# Editing a minibinder against an isochorismatase family protein

The target was an isochorismatase family protein from Bacillales.

Target sequence: MNIALLIVDMQMDFLQDRPVATASAYINHTAQILRSGGHQVIHIQDVEEAGTISPERLEFIPEIQVEKDDLVVKKTFSNAFWRTDLEQILLDRQIGLVVIAGFDAGNCVLFTYNGAIERGFKAAILQNGILSAKEDLIALTYRDRHVISYPVIEFMVQS

Starting binder sequence: MEVIKINTFGGIVTVITLPDDDDDDDDDDLFIFLEVDDDLLFVFIHDKDDDVFMLTFEVDDFDEDDLEEIEEILNSNGHDFEDVEEIIKEVVQ

Here is the predicted structure of the unmutated complex.
């Protein structure tokens, strides 16, 4: 099964004043597992505010490792599939499972998860890989959405 | 049947490997992942055809209807639920 990790909106403008260490560690570890197995890592960059805020605020936070073979998809809406190449990228790679991490669990993460489901992809939230402006939304996401942890991903990639 | 417990940052993940009893092929194993995090049991099932089944249950409300949901997935994939039932009950405890 081909797996893609979508790392949503892990950017300076959203996160520079928030605790990011735990989620970033889980995201980076999962991304390394997937890269080692020939699976896909995709960074989603929200550029809605391009031209309005300084370009450095659109950059990914330094805690997130971006590697040369990773893809970057730029979006201007909450749903990373809407008016982007993301669906075609996933289809071209025959992705069977879409794993979604990043910020905000109650917004772009949620809308991107639903965007994947509506397009016929199997999708899961990365356990411990999501952040929110409201802590309550993380627990709610785990109750309402499919969830996968990195040990499960690691086992799947190695088998 | 093989059972492995993996210690992680978030707790213990129990991995159950159900071999297909087909004499020709050991590649047809079904994998069940069980993980309890706070009040939730996460169940992840991966079969030989790369189908995945993902279930989430409330630990405190976990009952026979929830077990039947897992049973239906196992039986439709050619595996007996009785082989794993006690392991699942133990993890939820």

All structures and binding effects described here were computed, not measured.

## The central strands and the loop at positions 8 to 10

Step 1 changed L to A at position 40, in the binder's fourth strand, where leucine lay against target Y142 and R143. The edit was predicted to make the binder bind worse. Alanine kept no lasting contact, and binder D39 lost its salt bridge to target R143. A methyl group was probably too short to cover this patch, and the starting design stayed.

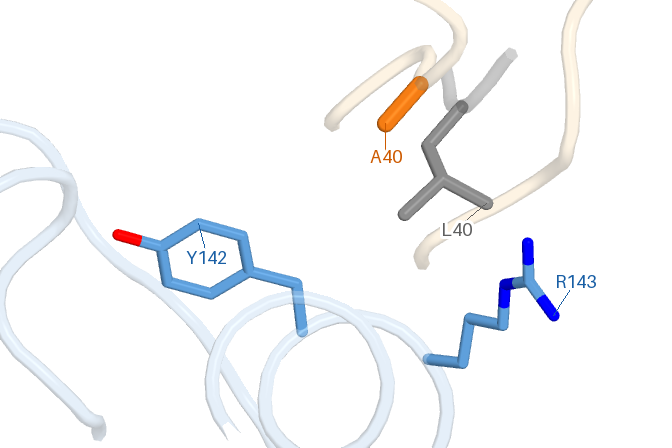
L to A at position 40 beside target Y142 and R143, with the old side chain gray, the new one orange and target residues blue. Only one of the repeated predictions is pictured each time, with dashes for its possible hydrogen bonds; the text goes by what most predictions agree on, which may be fewer bonds.

Step 2 changed V to Y at position 52, in the fifth strand, where valine touched target M1 and K122. With this edit, binding was expected to strengthen, and it became the best design so far. Tyrosine kept both partners and reached target M156, so its greater length may have helped. Contacts also shifted elsewhere: binder D37 gained a hydrogen bond to target N128, for example, while binder V13 and V15 lost their contacts.

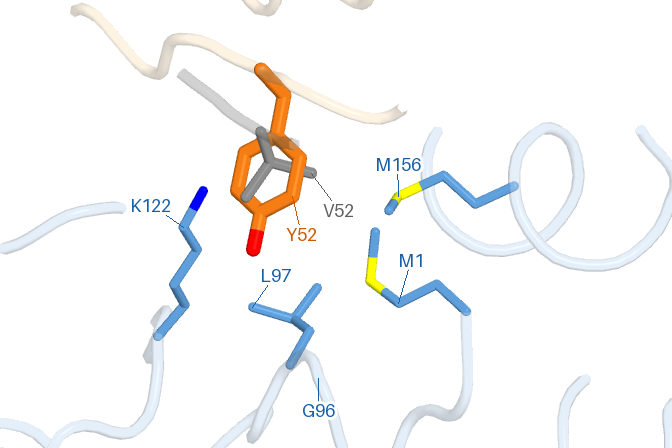
V to Y at position 52, with target M1, K122 and M156.

Step 3 changed T to V at position 8, a loop residue resting on target Y150 and P151. Relative to the best design so far, this gave a poorer predicted binder and was dropped. Valine touched the same residues, but backbone hydrogen bonds from binder F9 and G10 to target Y150 and Y26 disappeared, as did the bond to target N128. The two side chains are similar in shape, so threonine's hydroxyl may have helped position the loop.

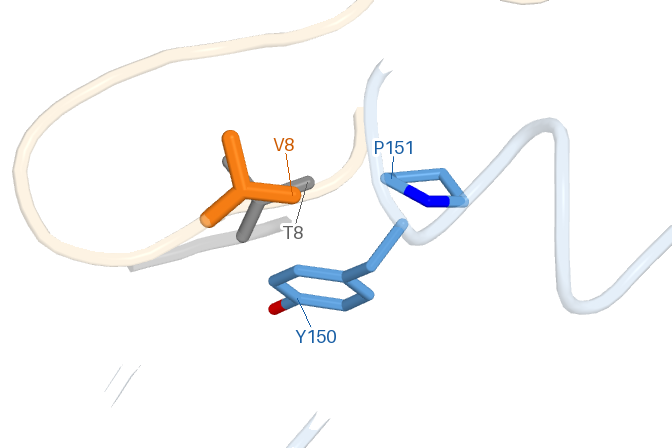
T to V at position 8, with target Y150 and P151.

Step 4 changed E to I at position 35, in the third strand, where glutamate hydrogen-bonded to target Q127. The edit was predicted to weaken binding and was not kept. Isoleucine only grazed target Q127 and S149, and binder D37 lost its bond to target N128. A hydrocarbon side chain cannot hydrogen-bond, which likely made it a poor match for this polar patch.

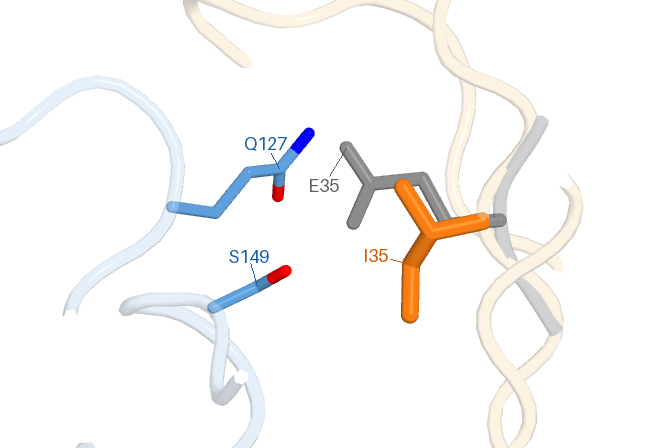
E to I at position 35, with target Q127 and S149.

Step 5 changed T to I at position 8, D to R at position 37 and F to M at position 42. T8 had touched target Y150 and P151, D37 had hydrogen-bonded to target Q127 and N128, and F42 had lain against target Q127, Y142 and V147. The combination was predicted to bind far worse and was discarded. The binder could not be placed reliably, so no contacts could explain the result or single out an edit.

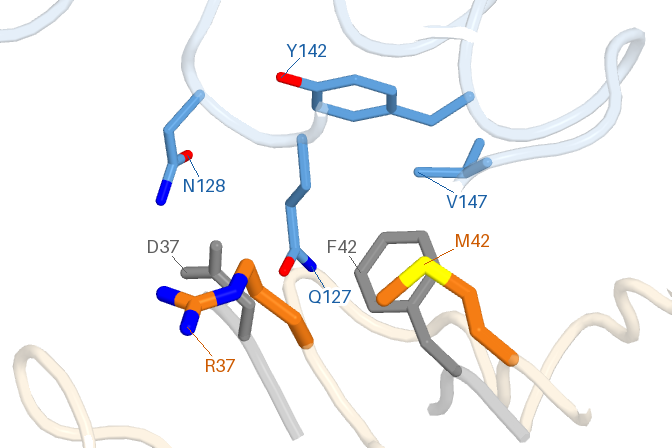
F to M at position 42 and D to R at position 37, with target Q127, N128, Y142 and V147.

Step 6 changed F to M at position 9. This loop phenylalanine touched target A25, Y26, H29 and Y150, and its backbone hydrogen-bonded to Y150. Binding was expected to strengthen, and the edit was carried forward. Methionine gave up A25, kept the rest and added a backbone hydrogen bond to target Y26. Its flexible chain may have let the loop settle better among the target's rings.

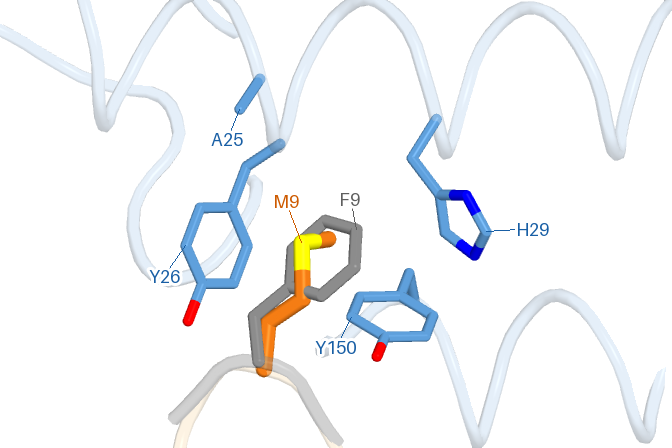
F to M at position 9, with target A25, Y26, H29 and Y150.

Step 7 changed E to V at position 35, where glutamate now hydrogen-bonded to target S149. This gave a far poorer predicted binder, so glutamate stayed. Valine merely brushed target Q127 and S149, although binder F44 regained contact with target I148. As with isoleucine, losing the polar group was the likely cause.

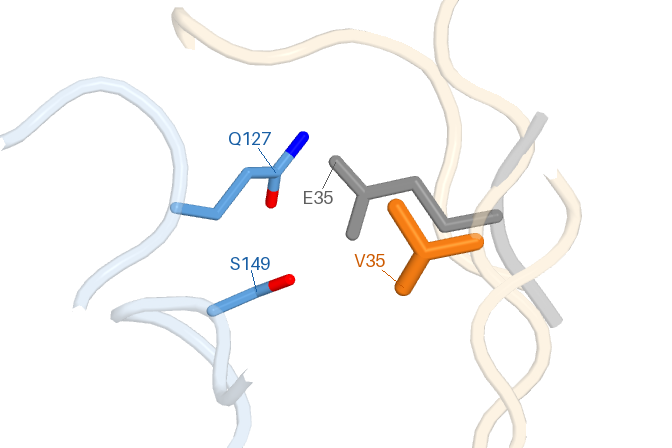
E to V at position 35, with target Q127 and S149.

## The strands facing target F155 and its surroundings

Step 8 changed F to V at position 44, H to W at position 46 and Y to L at position 52. On the target, F44 had touched V152 and M156, H46 had touched F155, and Y52 had touched M1, K122 and M156. Together the edits were predicted to strengthen binding, and all were carried forward.

V44 kept only target V152, W46 spread across target F155, M156 and S159, and L52 moved to target L97. Binder V13 and V15 recovered their contacts, and binder T56 hydrogen-bonded to the backbone of target Y142. The smaller valine may have made room for tryptophan on this hydrophobic surface, but no edit could be credited alone.

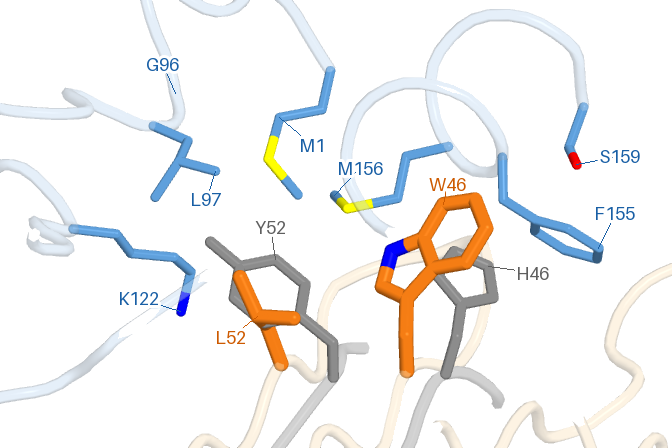
Y to L at position 52 and H to W at position 46, with target M1, L97, K122, F155, M156 and S159.

Step 9 changed I to V at position 32, D to E at position 51 and M to F at position 54. Of these, only M54 had lasting contacts, with target A124 and H146. The set was predicted to bind about the same and was not adopted. V32 stayed off the target, E51 grazed target K122, and F54 added target I148. Binder L52 also gained partners, while binder T56 no longer lay against target Y142, so gains and losses may have offset each other.

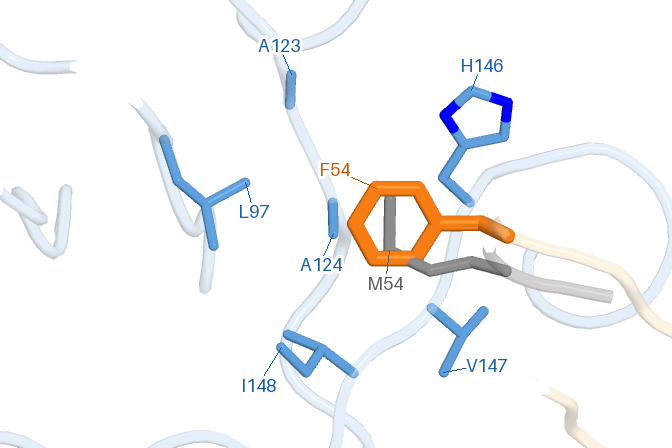
M to F at position 54, with target A124, H146 and I148.

Step 10 changed L to I at position 30, a third-strand residue with no lasting target contact. Binding was expected to persist essentially unchanged, and leucine stayed. Isoleucine made no contact either, which probably explained the tolerance.

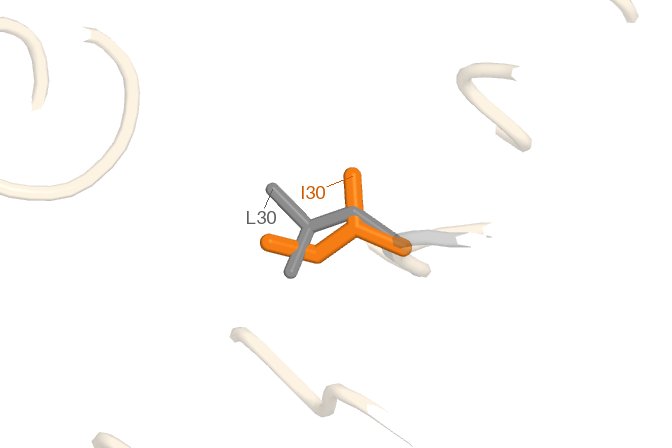
L to I at position 30, with no target residue close enough to draw.

## The strands facing target Y142 and R143

Step 11 changed F to Y at position 42, L to Y at position 52 and E to D at position 58. F42 had touched target Q127, Y142 and V147, L52 had touched target L97, and E58 had formed a salt bridge with target R143. The result was a poorer predicted binder and was set aside.

Y42 and D58 kept their predecessors' partners. Y52 added target M1, K122 and a hydrogen bond to the backbone of target G96, while binder D39 lost its salt bridge. These contacts did not clearly explain the decline, though a hydroxyl at position 42 or a shorter acid at 58 may have fitted less well.

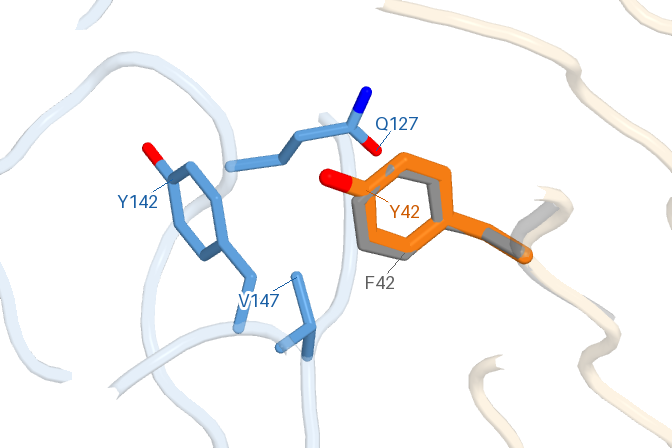
F to Y at position 42, with target Q127, Y142 and V147.

Step 12 changed T to M at position 8, V to F at position 15 and F to T at position 42. T8 had touched target P151, V15 had touched target F155, and F42 had covered target Q127, Y142 and V147. The edits were predicted to weaken binding greatly and were dropped.

M8 added target Y150 and F15 kept target F155, but T42 offered only a hydrogen bond to target Q127. Nearby, binder D37 lost its bond to Q127, and binder D39 and L40 lost target R143. Removing the ring at position 42 plausibly undermined this patch, though the other edits may have contributed.

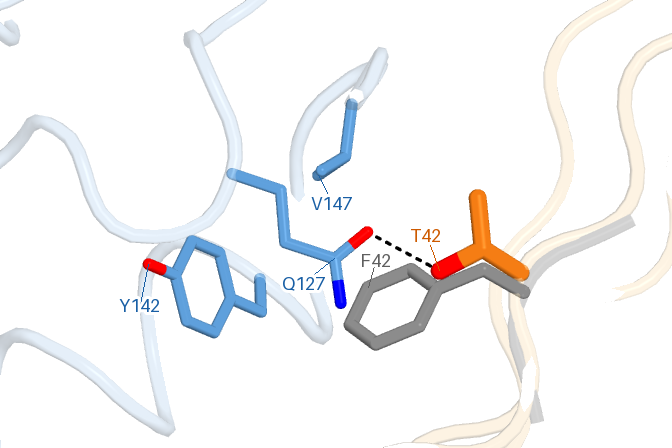
F to T at position 42, with target Q127, Y142 and V147.

## The margins of the interface

Step 13 changed F to Y at position 31, in the third strand, where phenylalanine met target F155. The edited binder was predicted to bind no differently and was not adopted. Tyrosine kept the contact, suggesting that either ring could serve.

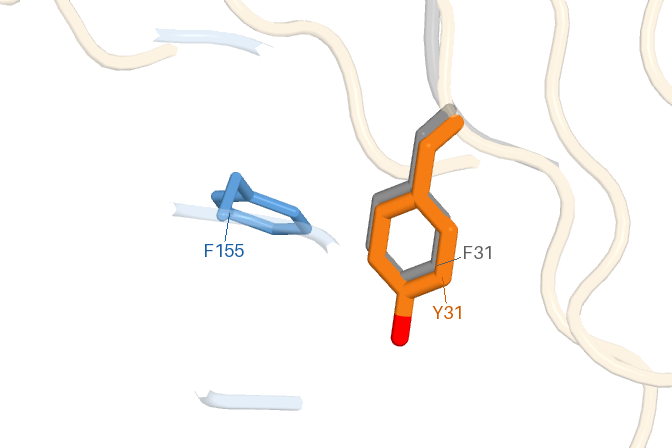
F to Y at position 31, with target F155.

Step 14 changed F to E at position 53, a fifth-strand residue without lasting target contact. Binding was expected to remain about the same, and phenylalanine stayed. Glutamate also stayed clear of the target, probably why so different a side chain was tolerated. Binder D39 lost its salt bridge at no evident cost.

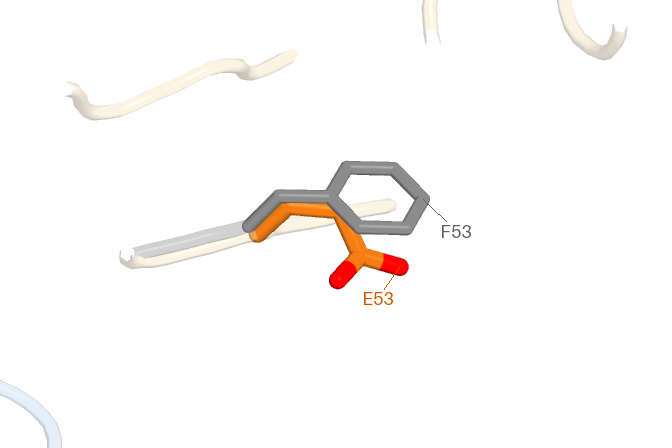
F to E at position 53, with no target residue close enough to draw.

Step 15 changed D to E at position 51, a loop residue that did not engage the target. This gave a roughly equivalent predicted binder and was not kept. Glutamate preserved the charge and found no partner, so the interface probably changed little.

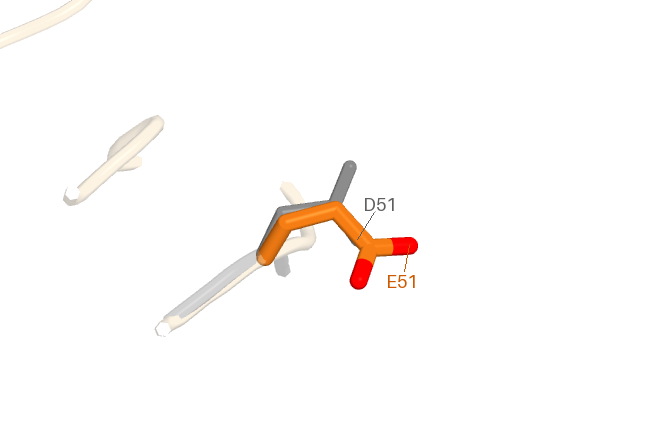
D to E at position 51, with no target residue close enough to draw.

Step 16 changed D to E at position 39, where the loop aspartate formed a salt bridge with target R143. The edit was predicted to leave binding about the same, so aspartate stayed. Glutamate made no lasting contact, and binder L40 lost touch with R143. The bridge seemed dispensable, perhaps because binder E58 also paired with that arginine.

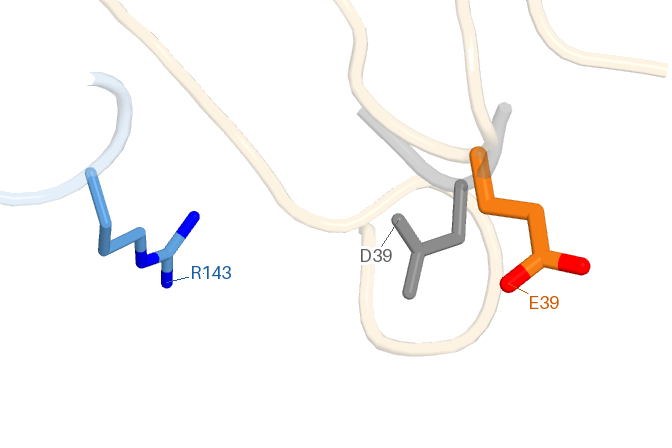
D to E at position 39, with target R143.

## What the target wants from a binder

The best design overall came from step 8, with M at position 9, V at 44, W at 46 and L at 52. It was predicted to bind far better than the start, with a confidently modelled interface.

Final binder sequence: MEVIKINTMGGIVTVITLPDDDDDDDDDDLFIFLEVDDDLLFVVIWDKDDDLFMLTFEVDDFDEDDLEEIEEILNSNGHDFEDVEEIIKEVVQ

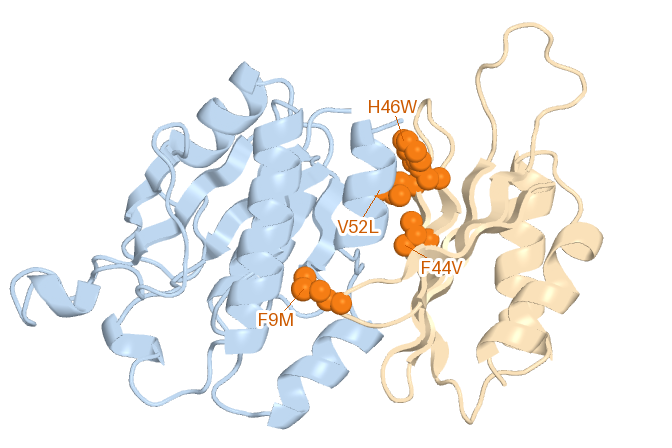
The whole final complex, with the target pale blue, the binder pale orange and side chains that differ from the start as orange spheres.

The predictions favor a broad hydrophobic face against target P151, V152, F155 and M156, supplied by binder V13, V15, F31, F33, V44 and W46, with L52 against target L97. V44, W46 and L52 were supported only as a group. In the loop by target Y26 and Y150, they favor threonine at position 8 and flexible methionine at 9, with the backbone hydrogen bonds intact.

Around target Y142 and R143, they favor a sizeable hydrophobic side chain at position 40 and probably phenylalanine at 42, although that ring was never replaced alone. The polar patch of target Q127, N128 and S149 appears to need hydrogen-bonding partners, here binder E35 and D37, and every modelled interface worth keeping paired binder E58 with target R143.

The predictions argue against hydrophobic replacements at positions 8 and 35, and against shrinking position 40. The edits tried alone at positions 30, 31, 39, 51 and 53 offered no clear predicted gain.